Design review of an antibody Fv against a PQQ enzyme-like repeat protein

The surface covered by this Fv was a patch of strands, loops and a little helix on a PQQ enzyme-like repeat protein from Sulfurisoma sediminicola. The target sequence may represent just one domain of that protein. All structures and binding effects here were computed rather than measured, and experiments might tell a different story.

Target sequence: MFMFLLLDTRTGQITQVQWNIETEKRFTEPLNLKPLVADGKPGRFTLYPTQNVYTFILLDQVSGNSWQVQWGKNPLITPIN

Starting design: VH: QVQLVQSGAEVKKPGSSVKVSCKASGGSSSLYTVSWVRQAPGQGLEWMGWIITFFGTTNYAQKFQGRVIITADESSNTAYMELNSLKSEDTAVYYCAKPGDDDDDYLWPEDYFRLGIWGQGTMVTVSS VL: DIVLTQTPLSLPVSLGDQASISCRSSQSLVDPNLKDNLHWYLQKPGQSPKLLIYKISDRFSGVPDRFSGSGSGTDFTLKISRVEAEDLGVYFCSQADPQARLTFGAGTKLELK

Folding the sequences together gives this model.
Amino acid sequence: MFMFLLLDTRTGQITQVQWNIETEKRFTEPLNLKPLVADGKPGRFTLYPTQNVYTFILLDQVSGNSWQVQWGKNPLITPIN
Amino acid sequence: QVQLVQSGAEVKKPGSSVKVSCKASGGSSSLYTVSWVRQAPGQGLEWMGWIITFFGTTNYAQKFQGRVIITADESSNTAYMELNSLKSEDTAVYYCAKPGDDDDDYLWPEDYFRLGIWGQGTMVTVSS
Amino acid sequence: DIVLTQTPLSLPVSLGDQASISCRSSQSLVDPNLKDNLHWYLQKPGQSPKLLIYKISDRFSGVPDRFSGSGSGTDFTLKISRVEAEDLGVYFCSQADPQARLTFGAGTKLELK
């Protein structure tokens, strides 16, 4: 089985999702708890992979702000700019 | 109790290809990531590459780039490693390995690349 | 590529001895993005390798507590508090870089005097 990142493109919220054919092994865990913006439209935020397999870049296409995102058991989201 | 069972030993001529299979059986059969590691007689361990089985995404060691092809069949829980243009120095035992469970209930992404469960190895002999 | 240098290459011991095996990386492994991806494997004669220690110091399931791992930066150590006959074999350190490309040390053979 495996884990996914689910991005709310309106708010910048990321959820770690584990899917499994066995229902009791499915779970979700938010990576960041609060919306990064209050009034976003679909497509405002985009998540980009990097050459580091543990790290993504989250971009707010309106403000130009970006974050380094580390997923996993102890996730982090850290402003770049 | 997950086991990785590999295909049998092979004897090959220089210039030919070999395809080794690696099937997960018993327990949870999810592969996550399958790495291939070889060991020439009397030598150390040499990583060849891995595949993320769900996505088919591969990463190969530079030494094998262009000669190795790693694939997976999710429906049969089987990974394959094909090595082309065989030379005598490719004589080795070829291992597949996957992440093993740790004390946590779930396998996290950072654990996908450590080698918790190993196959029994497949001897490939390249001789004229 | 990150090079792992193990010392010693051969470590003769008597049963009951404490043993210490060193692994030095060519680059620092303390980057949070690497998740401390330094691991230790044991390969007994005629067997596949087995995972002993992952993330520098975490024992894999079923590994006795006489095995311990430590270190940071470029210097890492595997210790065996009291060597038993079942501990004989070749020990490899390994790491995964930020692209999850793996490298192994050359190995340390733990053998009887």
């Amino acid at each position: 089985m495996f884990m996914f990142l689910l991005l709310d493109t309106r708010t910048g919220q990321i959820t770690q999702v584990q899917w499994n054919i066995e229902t009791e092994k499915r779970f979700t865990e938010p990576l960041n708890l609060k919306p990064l913006v209050a009034d976003g439209k679909p497509g405002r935020f985009t998540l980009y992979p990097t050459q580091n397999v543990y790290t993504f870049i989250l971009l707010d296409q309106v403000s130009g702000n970006s974050w380094q995102v580390q997923w996993g058991k102890n996730p982090l989201i850290t402003p770049i700019n | 109790q997950v086991q990785l069972v590999q295909s049998g030993a092979e004897v090959k001529k220089p210039g030919s290809s070999v395809k080794v299979s690696c099937k997960a059986s018993g327990g949870s059969s999810s592969l996550y990531t399958v790495s291939w590691v070889r060991q020439a007689p009397g030598q150390g361990l040499e990583w060849m590459g891995w595949i993320i089985t769900f996505f088919g995404t591969t990463n190969y060691a530079q030494k094998f780039q262009g000669r190795v092809i790693i694939t997976a069949d999710e429906s049969s829980n089987t990974a394959y490693m094909e090595l082309n243009s065989l030379k005598s120095e490719d004589t080795a035992v070829y291992y597949c390995a996957k992440p093993g469970d740790d004390d946590d209930d779930y396998l996290w992404p950072e654990d996908y690349f450590r080698l918790g469960i190993w196959g029994q190895g497949t001897m490939v002999t390249v001789s004229s | 590529d990150i090079v792992l240098t193990q010392t010693p290459l051969s470590l003769p011991v008597s049963l009951g001895d404490q043993a210490s095996i060193s692994c030095r990386s060519s680059q620092s492994l303390v980057d949070p993005n690497l998740k401390d991806n330094l691991h230790w494997y044991l390969q007994k004669p005629g067997q596949s390798p087995k995972l002993l220690i992952y993330k520098i110091s975490d024992r894999f399931s079923g590994v006795p507590d006489r095995f311990s791992g430590s270190g940071s930066g470029t210097d890492f150590t595997l210790k065996i508090s009291r060597v038993e006959a079942e501990d004989l074999g070749v020990y490899f350190c390994s790491q995964a870089d930020p692209q999850a490309r793996l490298t192994f040390g050359a190995g340390t053979k733990l053998e009887l005097k």

Residues are numbered sequentially along each chain, not by an antibody numbering scheme, and binder residues are marked VH or VL. The starting design, which the model could not place on the target with confidence, served as the current lead when the trials began.

Trial 1. VH Y32V, E110L and F113W, together with VL N33L, were disfavored by the calculation. The set traded polar groups for hydrophobic ones and enlarged an aromatic ring in CDR-H3. Neither the start nor the variant had a reliable pose, so contacts could not explain the decline.

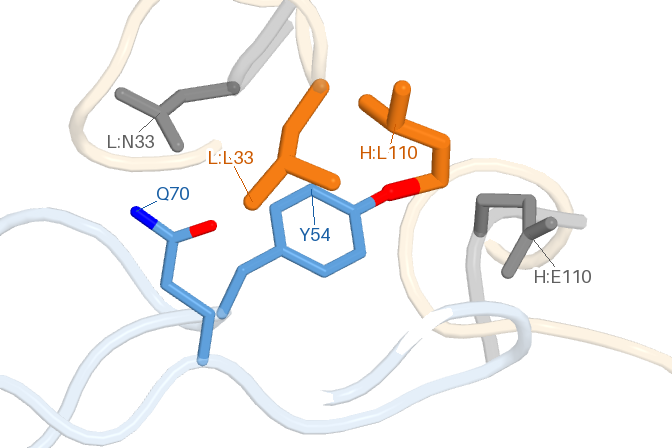
VL N33L and VH E110L near target Y54 and Q70, with the old binder laid onto the new pose, old side chains in gray, new ones in orange and target residues in blue. Only one of the repeated predictions is pictured each time, with dashes for its possible hydrogen bonds; the description keeps to bonds found in a majority of the models.

Trial 2. With VH D104N, L107Q, E110D and F113W, all in CDR-H3, predicted binding was reduced. These removed a negative charge, made a leucine polar, shortened an acid and enlarged a ring. The Fv still had no dependable placement, which left the cause unknown.

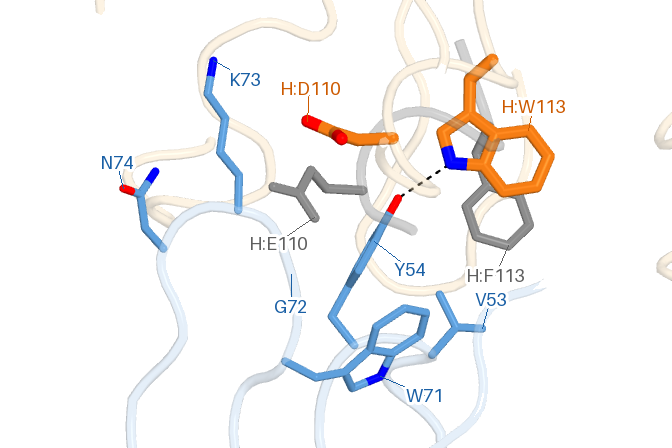
VH E110D and F113W with target V53, Y54 and W71 to N74.

Trial 3. VH F54L in CDR-H2 and VH Y112N in CDR-H3 were tried together, and the calculation disfavored the pair. Each replaced an aromatic ring with a smaller side chain, but without a trustworthy pose no lost contact could be identified. The starting design remained the current lead.

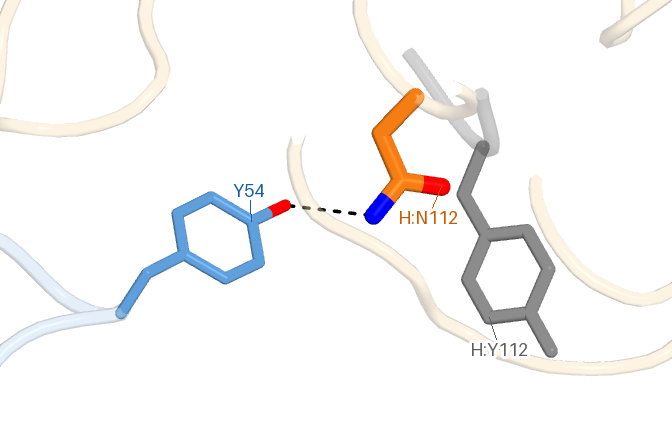
VH Y112N near target Y54, with the old binder laid onto the new pose.

Trial 4. VH Y106R, a single mutation in CDR-H3, greatly improved predicted binding. The Fv now had a confident pose, in which the arginine packed against target F27 and formed a salt bridge with target E29. Arginine suits such a pair of strand residues because its long side chain can lie along a ring while its charged tip meets a carboxylate. Coming just after a run of aspartates, it may also have tempered the loop's negative charge. This variant became the current lead.

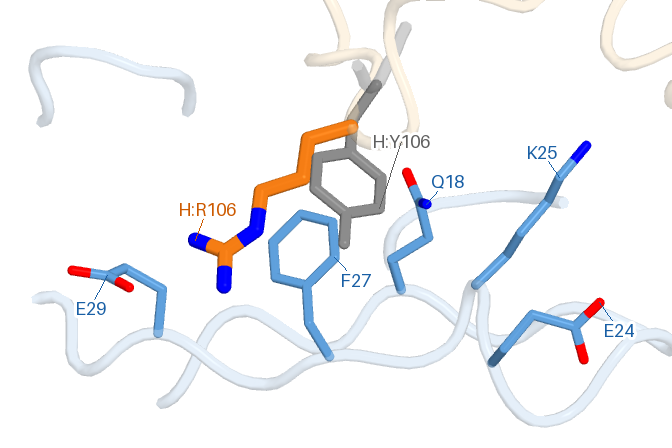
VH Y106R with target Q18, E24, K25, F27 and E29.

Trial 5. The combination of VH R106Y and F113L was strongly disfavored by the calculation. VH R106 had engaged target F27 and E29, whereas VH F113 had only grazed target Y54, and the variant could no longer be placed reliably. Since it undid the gain of trial 4, the return to tyrosine was the likelier cause.

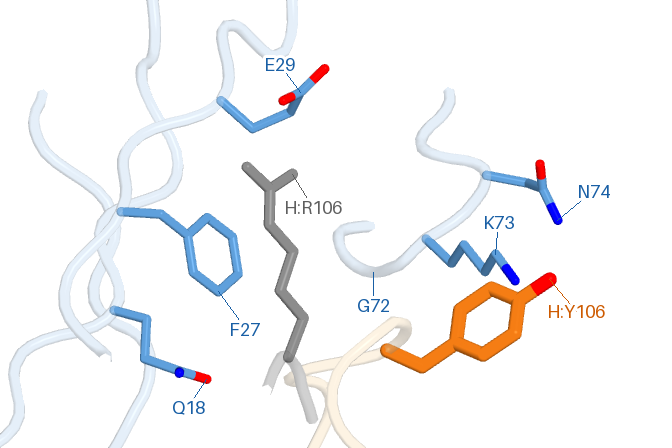
VH R106Y near target F27 and E29, with the variant laid onto the earlier design's pose.

Trial 6. VH E110H alone sharply reduced predicted binding. The CDR-H3 glutamate had hydrogen-bonded to the backbone of target K73, and the histidine rested against target Y54 instead. VL K55 came close to the like charge of target K73, while VH I52 and F54 lost their packing on target F2 and F4. The acid may therefore have both secured the loop and eased the approach of the two lysines.

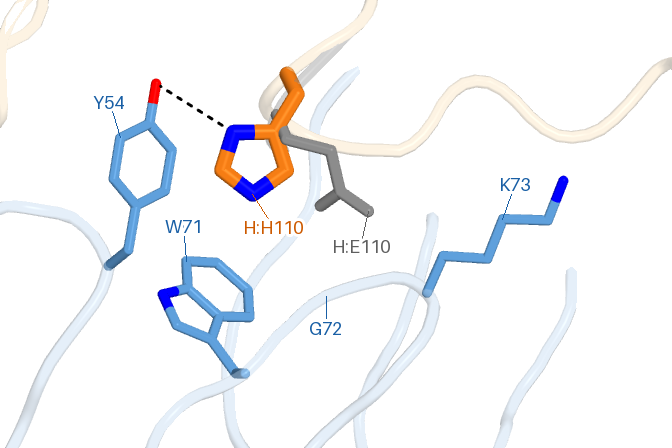
VH E110H with target Y54, W71, G72 and K73.

Trial 7. Predicted binding was reduced when VH P109A was paired with E110S. The proline had packed against target M3, W71 and G72; alanine kept only W71 and added a backbone hydrogen bond to target Q18. Serine lay against target Y54 and lacked the bond to K73. The pose shifted, bringing VH F55 onto target W19, VH W108 onto target Q16 and VL D31 into a hydrogen bond with target Q70. These gains apparently did not make up for the losses, which included VH F54 on target F4 and the bond from VH Y112 to the target M3 backbone.

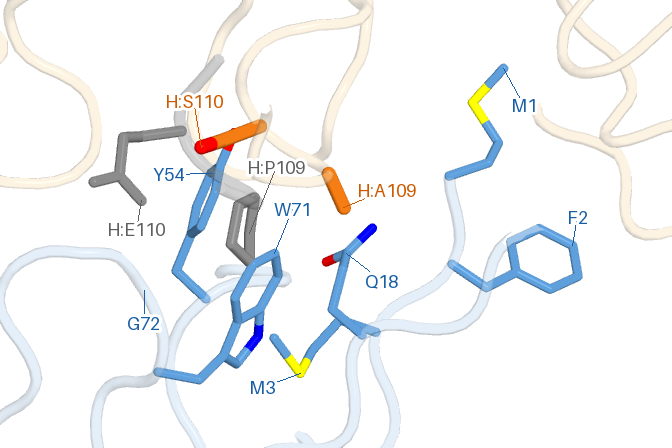
VH P109A and E110S with target M1 to M3, Q18, Y54, W71 and G72.

Trial 8. VH F55Y, L107K, E110D and Y112D together caused a large reduction in predicted binding, and no reliable pose remained. In the current lead, VH F55 covered target F2 and F4, VH L107 brushed target M3 and Q18, and VH E110 held the target K73 backbone. VH Y112 packed on target F2 and hydrogen-bonded to the M3 backbone. Adding polarity and charge beside this hydrophobic strand was plausibly costly, though no single mutation could be blamed.

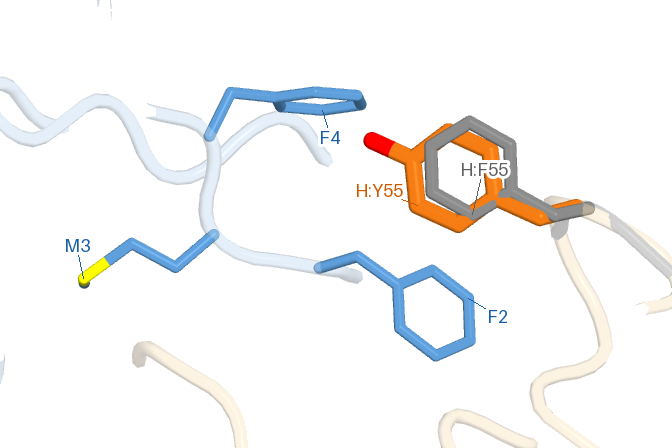
VH F55Y near target F2, M3 and F4, with the variant laid onto the earlier design's pose.

Trial 9. VH S28K in CDR-H1 left predicted binding essentially unchanged. Serine had hydrogen-bonded to target E22, and lysine packed against the same residue without forming a salt bridge. One modest contact seems to have replaced another, and the serine was kept.

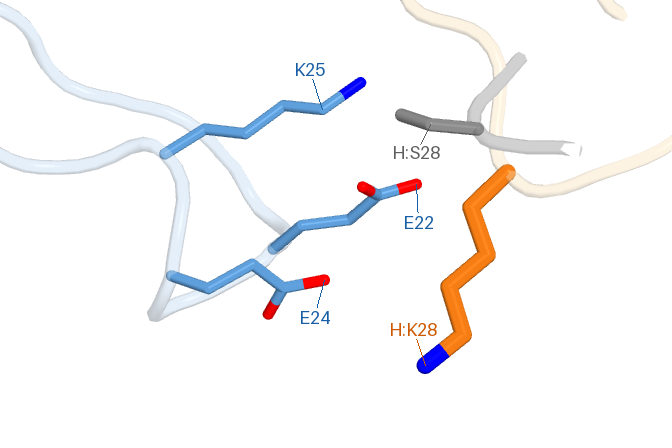
VH S28K with target E22, E24 and K25.

Trial 10. Taken on its own, VH E110D was heavily disfavored by the calculation. The glutamate had reached the backbone of target K73, but with aspartate the model found no convincing pose. The charge was the same and the side chain only one methylene shorter, which suggested that reach and geometry mattered here. This mutation alone could have accounted for the outcome of trial 8.

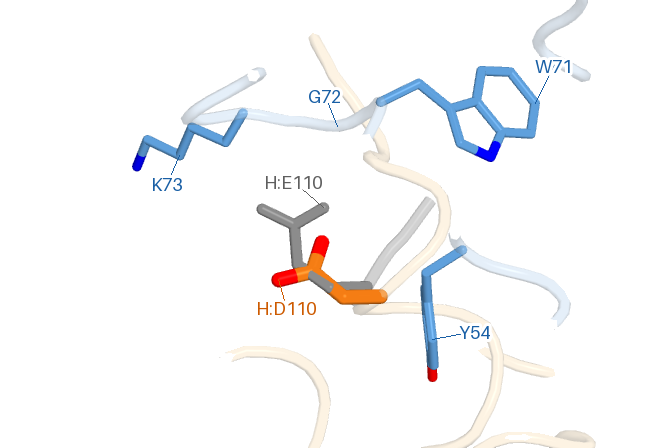
VH E110D with target Y54, W71, G72 and K73.

Trial 11. VH S29R and P109I were introduced together, and predicted binding was improved. In CDR-H1, the serine had made no steady contact and the arginine only skimmed target E22. In CDR-H3, the proline's packing on target M3, W71 and G72 gave way to isoleucine packing on target F2, Y54 and W71, and VH W108 gained contact with target Q16. A branched hydrophobic side chain among aromatic rings was the more persuasive explanation, but neither mutation was tested alone. Both were carried into the current lead.

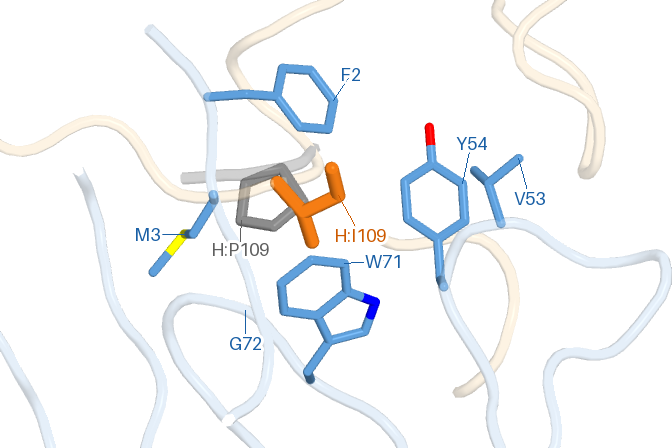
VH P109I with target F2, M3, V53, Y54, W71 and G72.

Trial 12. The set of VH T53P and F113V with VL P32N and L34I was favored by the calculation and became the current lead. In CDR-L1, VL I34 packed on target Y54, which leucine had only grazed, and VL position 32 exchanged a faint contact with target Q70 for one with N52. VH position 53 made no steady contact before or after, and VH V113 stayed marginal, brushing target Y54 but no longer F2. Elsewhere, VH I109 gained target M3, while VL K35 lost its packing on target Y54 and its hydrogen bond to the W71 backbone, and VL N37 lost its bond to Y54. Better hydrophobic fit may have outweighed these losses, though the credit could not be divided.

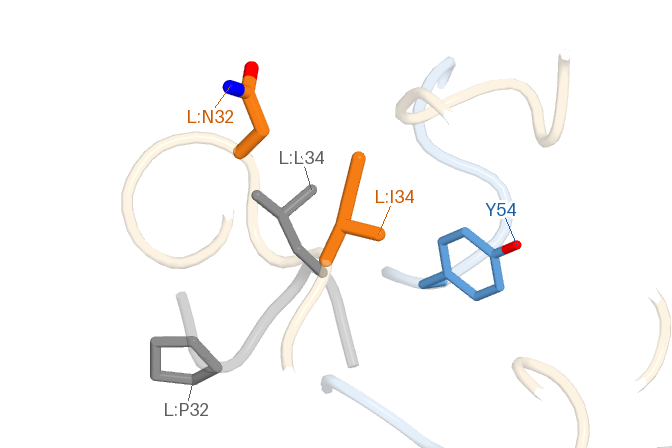
VL P32N and L34I near target Y54, with the old binder laid onto the new pose.

Trial 13. VH R106S reduced predicted binding by a wide margin and left the Fv without a dependable pose. Serine is too short to reproduce the arginine's packing on target F27 and has no charge to offer target E29. The gains made elsewhere had evidently not made this position dispensable.

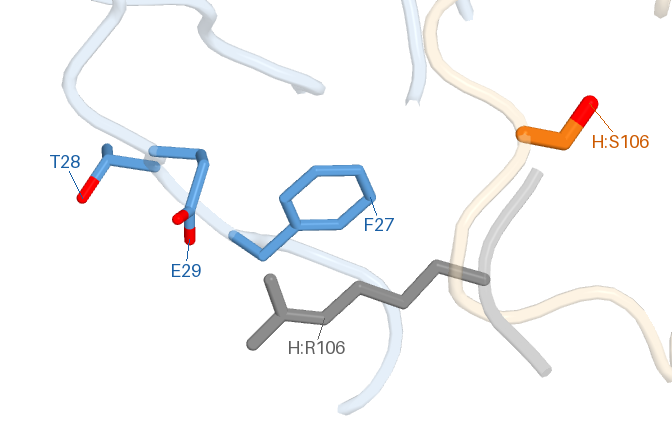
VH R106S near target F27, T28 and E29, with the variant laid onto the earlier design's pose.

Trial 14. The calculation strongly disfavored VH S30H combined with VL A100Y. The serine's hydrogen bond to target N20 dwindled to a slight touch by histidine. In CDR-L3, tyrosine packed on target V53 and Y54, which alanine had only skimmed. The VL K35 and N37 contacts lost in trial 12 returned, but VL I34 came off target Y54 and VH Y112 lost its packing on target M3. The bulky tyrosine may have displaced better contacts, or the lost hydrogen bond may have been decisive.

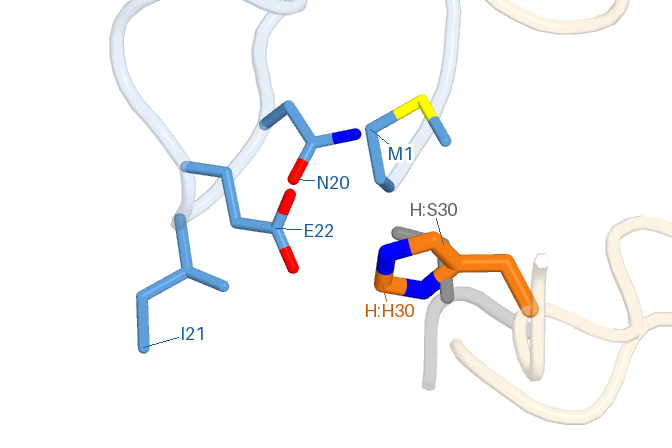
VH S30H with target M1, N20, I21 and E22.

Trial 15. With VH S30W and E110G plus VL N33Y and P98L, predicted binding was greatly reduced and the pose became uncertain. VH S30 and E110 had supplied hydrogen bonds to target N20 and the K73 backbone, while VL N33 had lightly touched target Y54 and Q70. VL P98 had packed on target N52 and made a backbone-to-backbone hydrogen bond with V53. Given trials 6 and 10, losing the glutamate might have been enough, so little could be concluded about the other mutations.

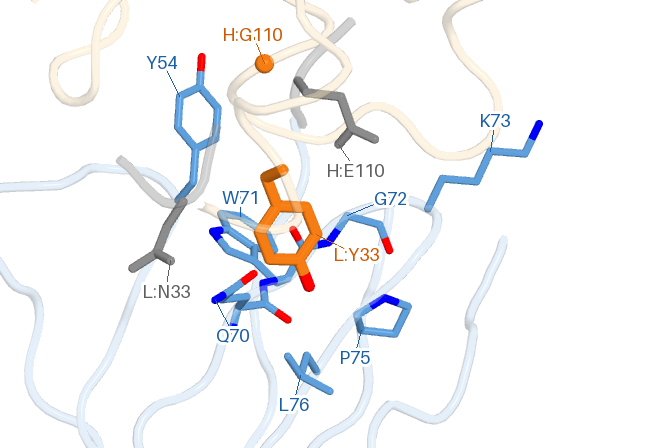
VL N33Y and VH E110G near target Y54, Q70, W71 and K73, with the variant laid onto the earlier design's pose.

Trial 16. VH T33V and VL D97V together were strongly disfavored, and the model could not settle on a pose. The threonine had made only glancing contact with target F2, as had the aspartate with target Y54, so direct contacts did not explain the size of the effect. Either polar side chain may have helped to shape its own loop.

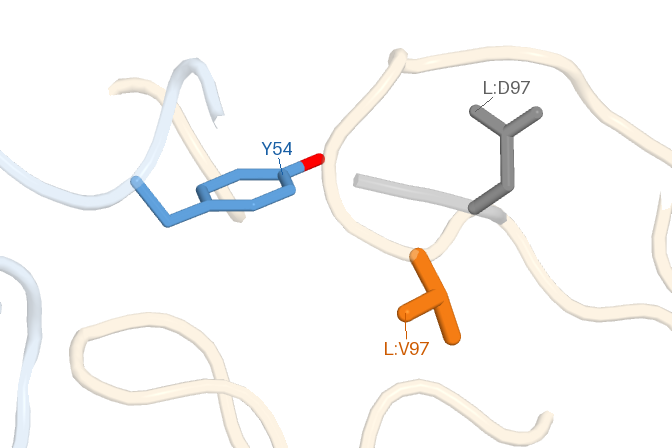
VL D97V near target Y54, with the variant laid onto the earlier design's pose.

Trial 17. VH R106Y, this time alone, left predicted binding much reduced. The packing on target F27 and the salt bridge to E29 disappeared along with any reliable pose. Tyrosine offers bulk and serine a small polar group, yet neither replaced arginine, which pointed to a need for positive charge at a suitable reach.

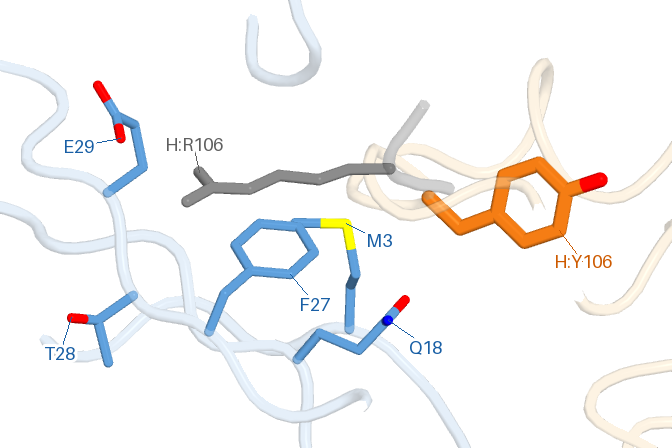
VH R106Y near target M3, Q18, F27, T28 and E29, with the variant laid onto the earlier design's pose.

The best design overall came from trial 12. It carried VH S29R, T53P, Y106R, P109I and F113V with VL P32N and L34I. Its modelled interface was confident, and its predicted binding was greatly improved over the start.

Final design: VH: QVQLVQSGAEVKKPGSSVKVSCKASGGSRSLYTVSWVRQAPGQGLEWMGWIIPFFGTTNYAQKFQGRVIITADESSNTAYMELNSLKSEDTAVYYCAKPGDDDDDRLWIEDYVRLGIWGQGTMVTVSS VL: DIVLTQTPLSLPVSLGDQASISCRSSQSLVDNNIKDNLHWYLQKPGQSPKLLIYKISDRFSGVPDRFSGSGSGTDFTLKISRVEAEDLGVYFCSQADPQARLTFGAGTKLELK

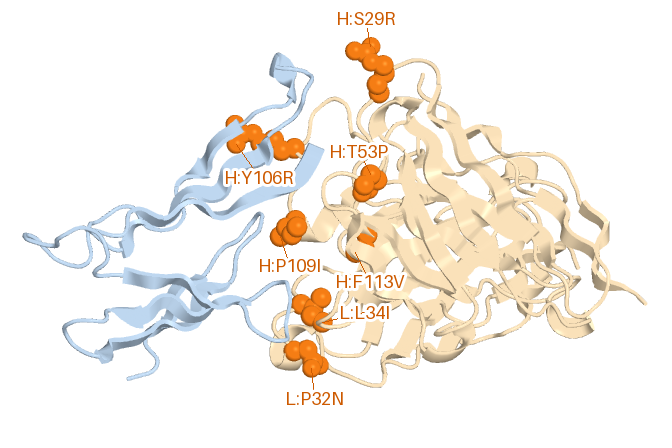
The whole final complex, with the target in pale blue, the binder in pale orange and side chains that differ from the start as orange spheres.

The predictions most clearly favored two charged residues in CDR-H3: arginine at VH 106, lying on target F27 and pairing with E29, and glutamate at VH 110, reaching the target K73 backbone. Between them, VH W108 packed on target M3, F27, E29, G72 and K73, although it was never varied.

The favored design also covered the target's hydrophobic residues with aliphatic and aromatic side chains. VH I109 sat among target F2, M3, Y54 and W71, and VH I52, F54 and F55 together covered target F2, F4 and W19. VH Y112 packed on target F2 and M3 while hydrogen-bonding to Q18 and the M3 backbone. VL I34 met target Y54, and VL P98 lay along target N52 and V53. Around this core, VH S28, R29, S30 and Y32 hydrogen-bonded within the stretch from target N20 to K25, and VH D101 formed a salt bridge with K25. The support for these positions came mostly from modelled contacts and grouped mutations, so it was less firm.

The predictions argued against replacing VH R106 or E110, even with aspartate for the latter. More tentatively, they disfavored added charge beside target F2 and M3, bulky residues at VH 30 or VL 100, and making lightly contacting polar residues such as VH T33 and VL D97 hydrophobic.